Scientist: The target is the endoribonuclease YbeY from Pseudomonadota: MTISASNIEIQSVHRIPKSVSEDFIKDAILIAYNESRRVYDFDVSVNVRIVGIDEGTEINKEFKQKDAPTNVLAFVGDPDKENDLGIDAPSLGDIVVCYPVVEKESDELKKRVEYHFVNMIIHGFLHLMGYDHQDDQQEHEMNELTNKVLRSMMS

The starting minibinder is: MKKKEKSDKKIEKFKEYFKEKAPPFSNLLWADEEILEELIEFYKKYKFSPSFAIYLLEKRLKK

This is the structural model for those sequences.
Amino acid sequence: MTISASNIEIQSVHRIPKSVSEDFIKDAILIAYNESRRVYDFDVSVNVRIVGIDEGTEINKEFKQKDAPTNVLAFVGDPDKENDLGIDAPSLGDIVVCYPVVEKESDELKKRVEYHFVNMIIHGFLHLMGYDHQDDQQEHEMNELTNKVLRSMMS
Amino acid sequence: MKKKEKSDKKIEKFKEYFKEKAPPFSNLLWADEEILEELIEFYKKYKFSPSFAIYLLEKRLKK
């Protein structure tokens, strides 16, 4: 395994559910990495930042030109390029979660907030790993993998 | 001094990398070597992607 808990940085600038520890978030990421199609032969890193409405809106305005927050944003890194440059533990990128948006969505969808929160993190992480939803097969693959990770964490 | 010269070559490689990944509004960061060195240290400490690190550093500097 070329990612470890020490290379997963979590910055909780906003509160998160008491039932979701940082170790739980890191475990979700580690499982998602192991289940993904891409494994790097060098150590990699990832950053997760949990923000509130003000910062979430500012980030979405700056990068997506939308004057509103969104649930999750992914800022894809280039770990192969960083490895070529000699950077230790090259970055997979950043996952930014706007917790108040996730909380509101969970209420509207009648889902447990803990489940929806971790789902957003896994979704963002898989995007960093090169998954996206440009076609039906890619979307299905991403959803299948996300569900597999969540089932593993519930067992 | 040889250590300083090797560090300058590494900084130049980071500068090229960040220019490739940077959002358009960050051009002013490349004009100032002190700001670039701050960006590299910020990046190493927090493991932000290049574009997000530039965003956060610019936000801090505008204050």

Where does it sit?

Colleague: It covers target strand residues including F75, D94 and V96, the helical stretch from E58 to F63, and a patch running from D78 to I87. All structures and outcomes here come from computation, not measurement.

Scientist: Take Y17H/S49K. Binder Y17 lies against target K81, E82 and L85, hydrogen bonding to E82, while S49 hydrogen bonds to target D94.

Colleague: The modelled interface deteriorates, and the binder has no reliable placement. Histidine may not reach as far, or lysine may crowd D94; the two effects can't be separated.

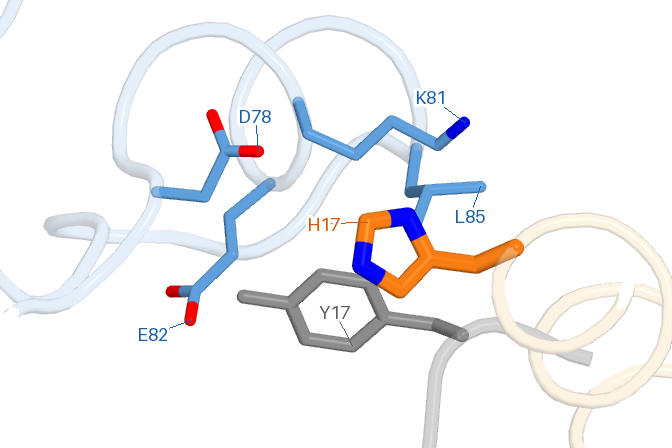
Y17H overlaid on the earlier pose near target D78, K81, E82 and L85, with the old side chain gray, the new one orange and target residues blue. In every panel, a dashed line is a polar contact in that particular model; the text goes by what most predictions agree on, which may be fewer bonds.

Scientist: What about Y43H/K47R/S49G/S51A? Binder Y43 hydrogen bonds to target E82, K47 touches S45 and the S91 backbone, S49 bonds to D94, and S51 grazes F63.

Colleague: The modelled interface improves greatly, making this the working design. H43 meets target I87 and S91 and bonds to the backbone of D88 and A89. R47 reaches N7 and E9, G49 keeps a backbone bond to D94, and A51 rests against F63. Small residues may let the binder settle closer, but no mutation can claim the gain alone.

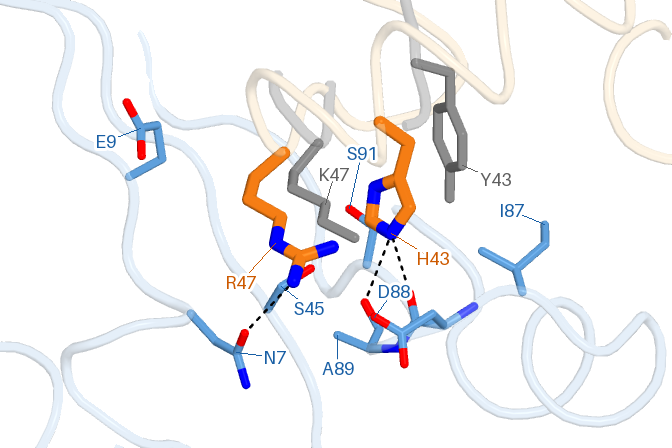
K47R and Y43H with target N7, E9, S45, I87, D88, A89 and S91.

Scientist: And P23G/F42I? Binder P23, in a loop, leans on target F63; F42 has no lasting target contact.

Colleague: That brings a large deterioration in the modelled interface. Neither new residue holds the target, and H43 shifts from I87, D88 and A89 to E82. Glycine may loosen the loop, or isoleucine may disturb the binder's own packing.

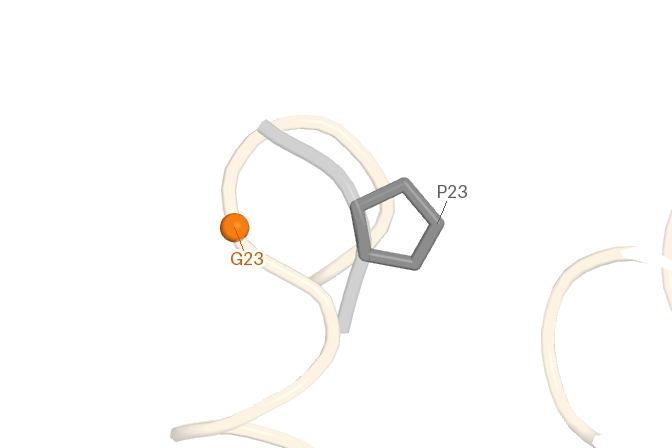
P23G, with the old binder overlaid on the new pose and no target residue close enough to draw.

Scientist: N27P changes a binder loop residue that makes no stable contact with the target.

Colleague: The modelled interface deteriorates. Proline makes none either, and H43 shifts in the same way. Perhaps its constrained backbone reshapes the loop.

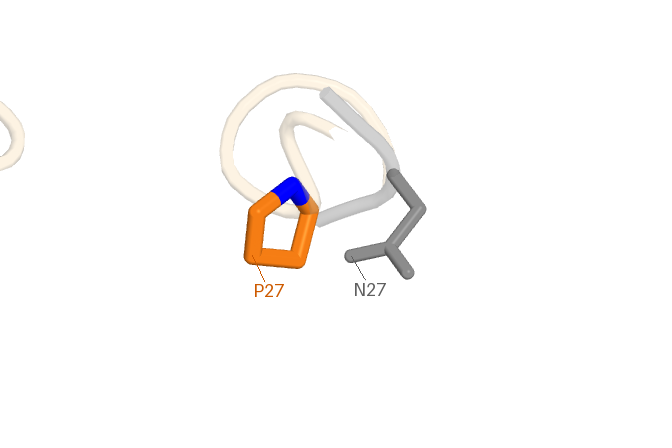
N27P, with no target residue near enough to show.

Scientist: Consider F52M/K62R. Binder F52 sits among target R49, I59, F75, D94 and V96, while K62 doesn't engage.

Colleague: Here the modelled interface improves, and both mutations enter the working design. M52 trades target R49 for F63 and adds a backbone bond to D94, while R62 forms a salt bridge with target E62. Flexible methionine may fit this largely hydrophobic patch better, though arginine could contribute. H43 moves to E82 here too, so that shift alone can't explain the earlier losses.

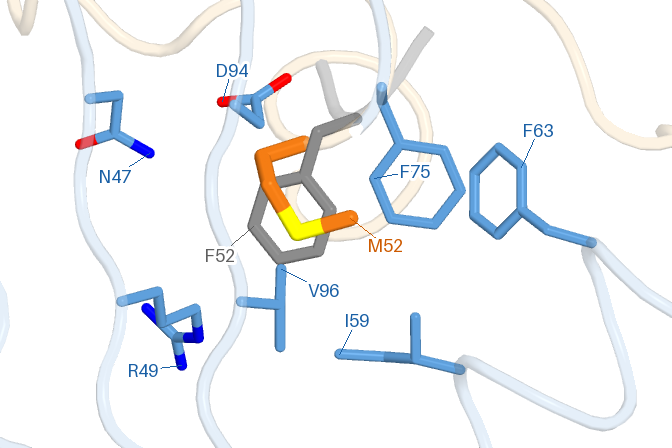
F52M among target R49, I59, F63, F75, D94 and V96.

Scientist: How does F14Y/Y17I/R47M/Y55H fare? Binder F14 touches target L85 and I87; Y17 touches D78, K81 and E82; R47 touches N7 and E9. Y55 spans target E55, E58, I59, E62 and F63, hydrogen bonding to E58.

Colleague: The modelled interface deteriorates sharply, leaving no trustworthy pose. Several hydrogen-bonding side chains change together, so the cause is unresolved.

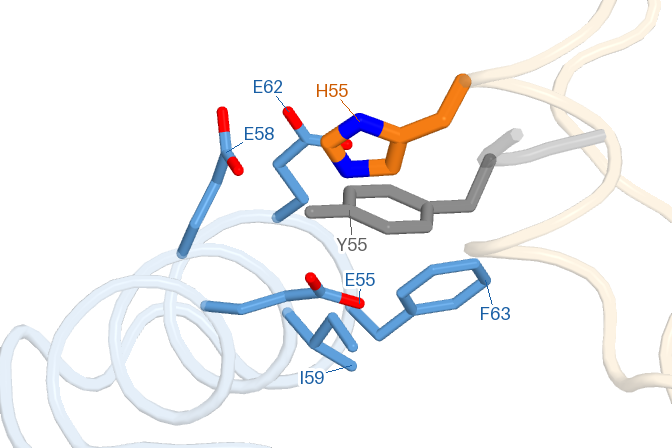
Y55H overlaid on the earlier pose beside target E55, E58, I59, E62 and F63.

Scientist: And P50R alone? Binder P50 starts the third helix, against target G77.

Colleague: The modelled interface deteriorates badly, and the docking becomes uncertain. Proline suits a helix start, and arginine is probably too bulky so near the target's backbone.

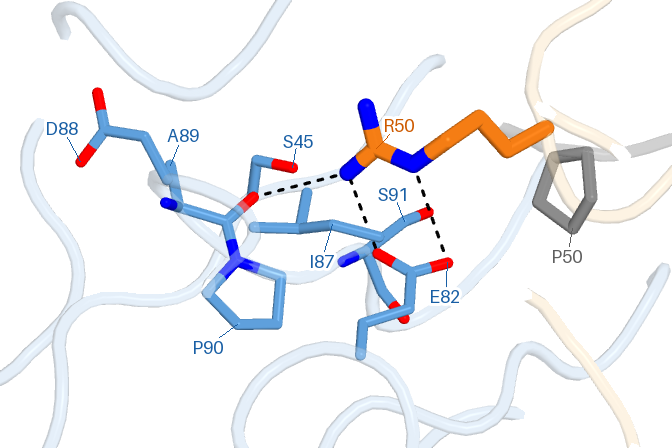
P50R with target S45, E82, I87 and S91.

Scientist: Take K10M/Y17V/F25H/Y55K. Besides the two tyrosines, it changes binder K10, which bonds to the backbone of target L85, and F25, which brushes target Q65.

Colleague: A steep deterioration of the modelled interface follows, without a dependable pose. Lysine at 55 might seem suited to the target's glutamates, but any benefit fails to rescue this combination.

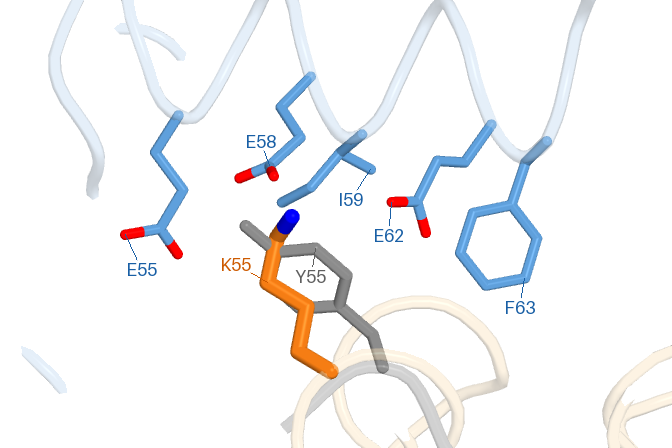
Y55K overlaid on the earlier pose near target E55, E58, I59, E62 and F63.

Scientist: What of Y17E by itself? That binder tyrosine lies along target K81 and hydrogen bonds to E82 and the D78 backbone.

Colleague: The modelled interface deteriorates greatly, with no convincing placement. Glutamate may be repelled by D78 and E82. More generally, histidine, isoleucine, valine and glutamate all lack tyrosine's combination of a broad ring and a far-reaching hydroxyl.

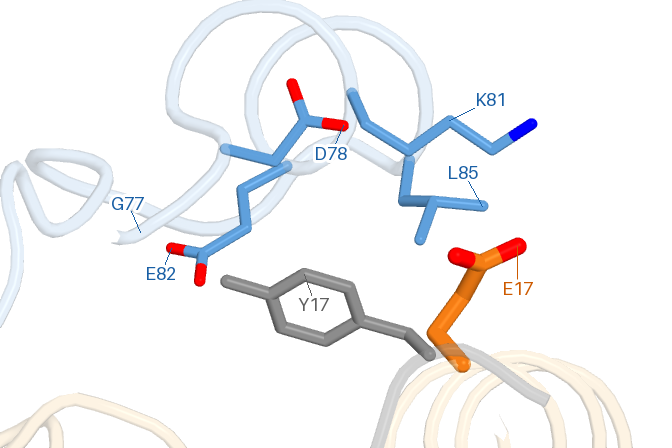
Y17E near target G77, D78, K81, E82 and L85.

Scientist: Y55N replaces only the binder ring lying across the target helix from E55 to F63.

Colleague: Again the modelled interface deteriorates severely, and the pose is unreliable. Asparagine can hydrogen bond, but is probably too small to cover target I59 and F63.

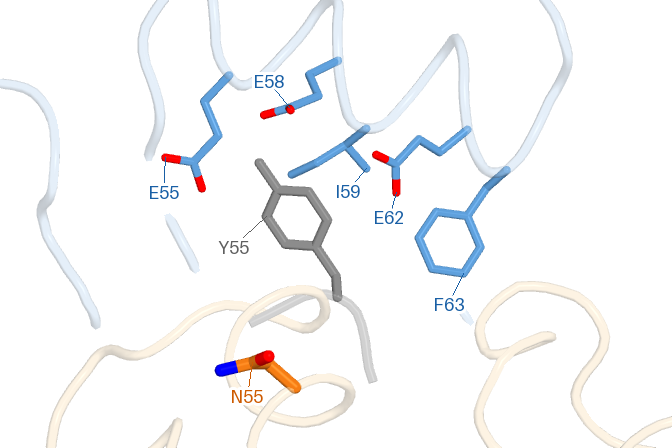
Y55N overlaid on the earlier pose by target E55, E58, I59, E62 and F63.

Scientist: How about F48V? Binder F48 rests against target Q11.

Colleague: The modelled interface is essentially unchanged, and the working design keeps F48. Valine touches target N47 instead, and A51 loses a backbone bond to D94. Among these polar neighbours, a ring seems dispensable.

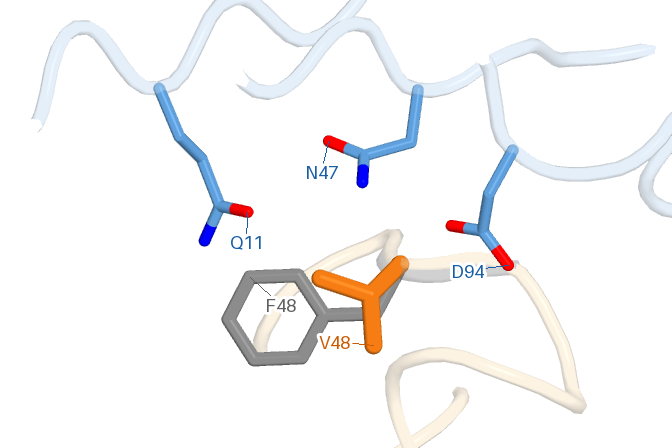
F48V with target Q11, N47 and D94.

Scientist: Y55Q puts a longer amide where the binder tyrosine covers target I59 and F63 and bonds to E58.

Colleague: The modelled interface deteriorates heavily, with no settled pose. Extra length doesn't help, suggesting that tyrosine's broad surface matters.

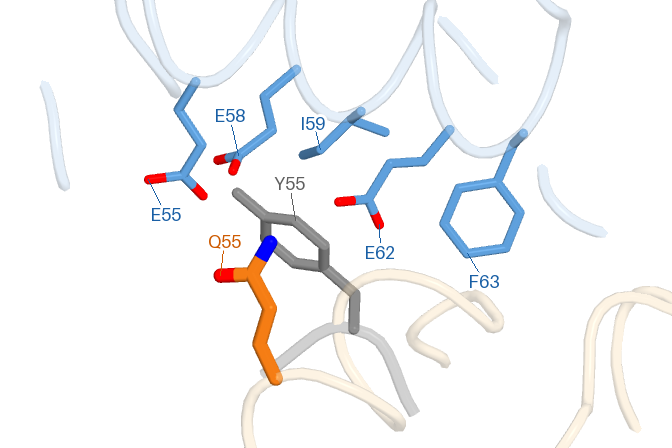
Y55Q overlaid on the earlier pose alongside target E55, E58, I59, E62 and F63.

Scientist: Consider E20I/M52L/E58V/R62K. Binder E20 pairs with target K81, and M52 fills the patch around F75. Binder E58 sits near the like-charged target E62, with which R62 pairs.

Colleague: The modelled interface deteriorates. Both salt bridges disappear, and L52 touches target R49, D94 and V96 but leaves I59, F63 and F75. Those losses probably outweigh any relief of charge repulsion.

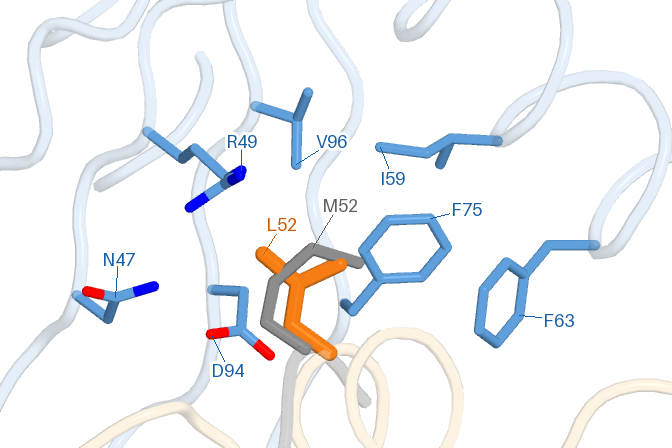
M52L among target R49, I59, F63, F75, D94 and V96.

Scientist: And K10M/Y46E/A51E/Y55E? Binder K10 holds target L85, Y46 skims E9, A51 nestles against F63, F75 and D94, and Y55 covers the helix around I59.

Colleague: The deterioration in the modelled interface is large, and no credible pose emerges. Adding glutamates beside target E9, D94 and E58 plausibly causes repulsion, though losing Y55 could suffice.

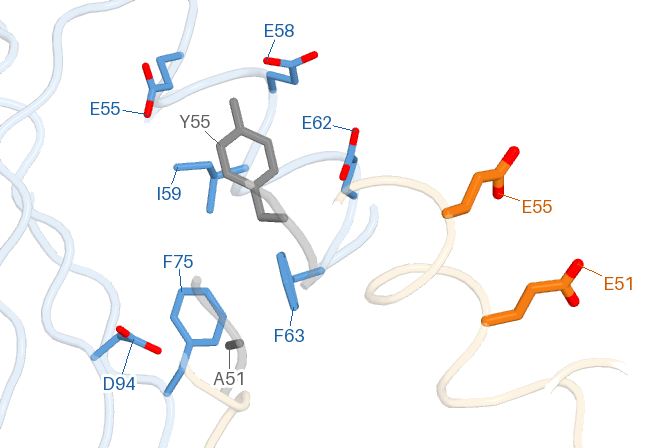
Y55E and A51E overlaid on the earlier pose near target E58, I59, E62, F63, F75 and D94.

Scientist: L28F changes a binder loop residue with no persistent target contact.

Colleague: The modelled interface improves, so F28 joins the working design. It doesn't engage the target either, and the contacts offer no explanation. It might steady the binder's own fold.

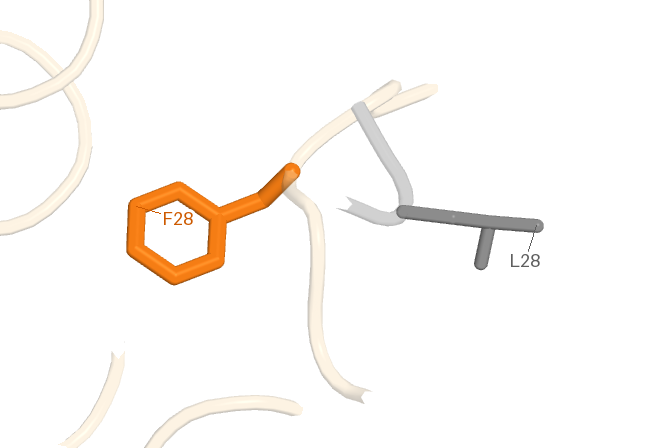
L28F, with no target residue close enough to appear.

Scientist: What about F14L/K21I/H43T/R47K? Binder F14 touches target L85 and I87, K21 meets G77 and bonds to the V76 backbone, H43 bonds to E82, and R47 bonds to N7 beside E9.

Colleague: The modelled interface deteriorates greatly. L14 keeps its neighbours, but I21 only grazes target F63, T43 lets go, and K47 retains just E9. Binder P50 also leaves G77. The lost hydrogen bonds are a likely cause, though none is isolated.

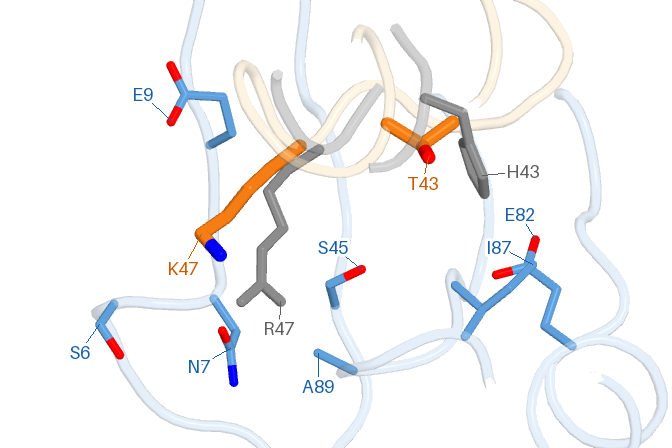
R47K and H43T with target N7, E9, S45, E82 and I87.

Scientist: Which design comes out best?

Colleague: The one carrying L28F/Y43H/K47R/S49G/S51A/F52M/K62R, whose modelled interface is greatly improved over the start: MKKKEKSDKKIEKFKEYFKEKAPPFSNFLWADEEILEELIEFHKKYRFGPAMAIYLLEKRLRK

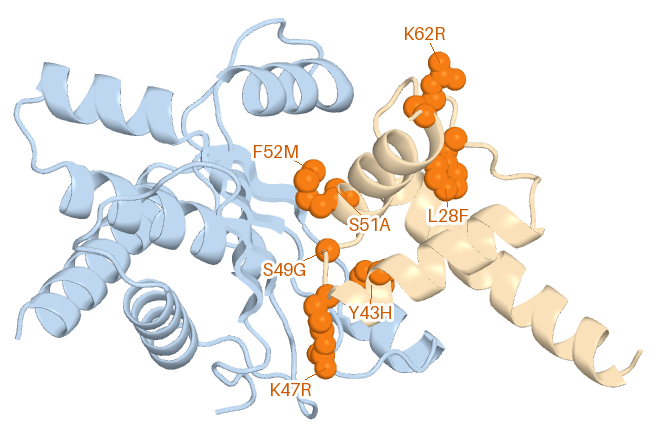
The final complex, with the target pale blue, the binder pale orange and side chains that differ from the start as orange spheres.

Scientist: So what does this target want from a binder?

Colleague: The predictions favor tyrosine at binder 17, against target D78, K81 and E82, and at 55, across the helix bearing I59 and F63. They favor proline at 50 and, away from the target, phenylalanine at 28. With evidence only from combined mutations, they also favor small residues at 49 and 51 near target D94, methionine at 52 against F75 and V96, and histidine at 43 and arginine at 47 for hydrogen bonds. Position 48 tolerates valine. They argue against replacing either tyrosine, bulk at 50, proline at 27, and new negative charge facing this acidic surface.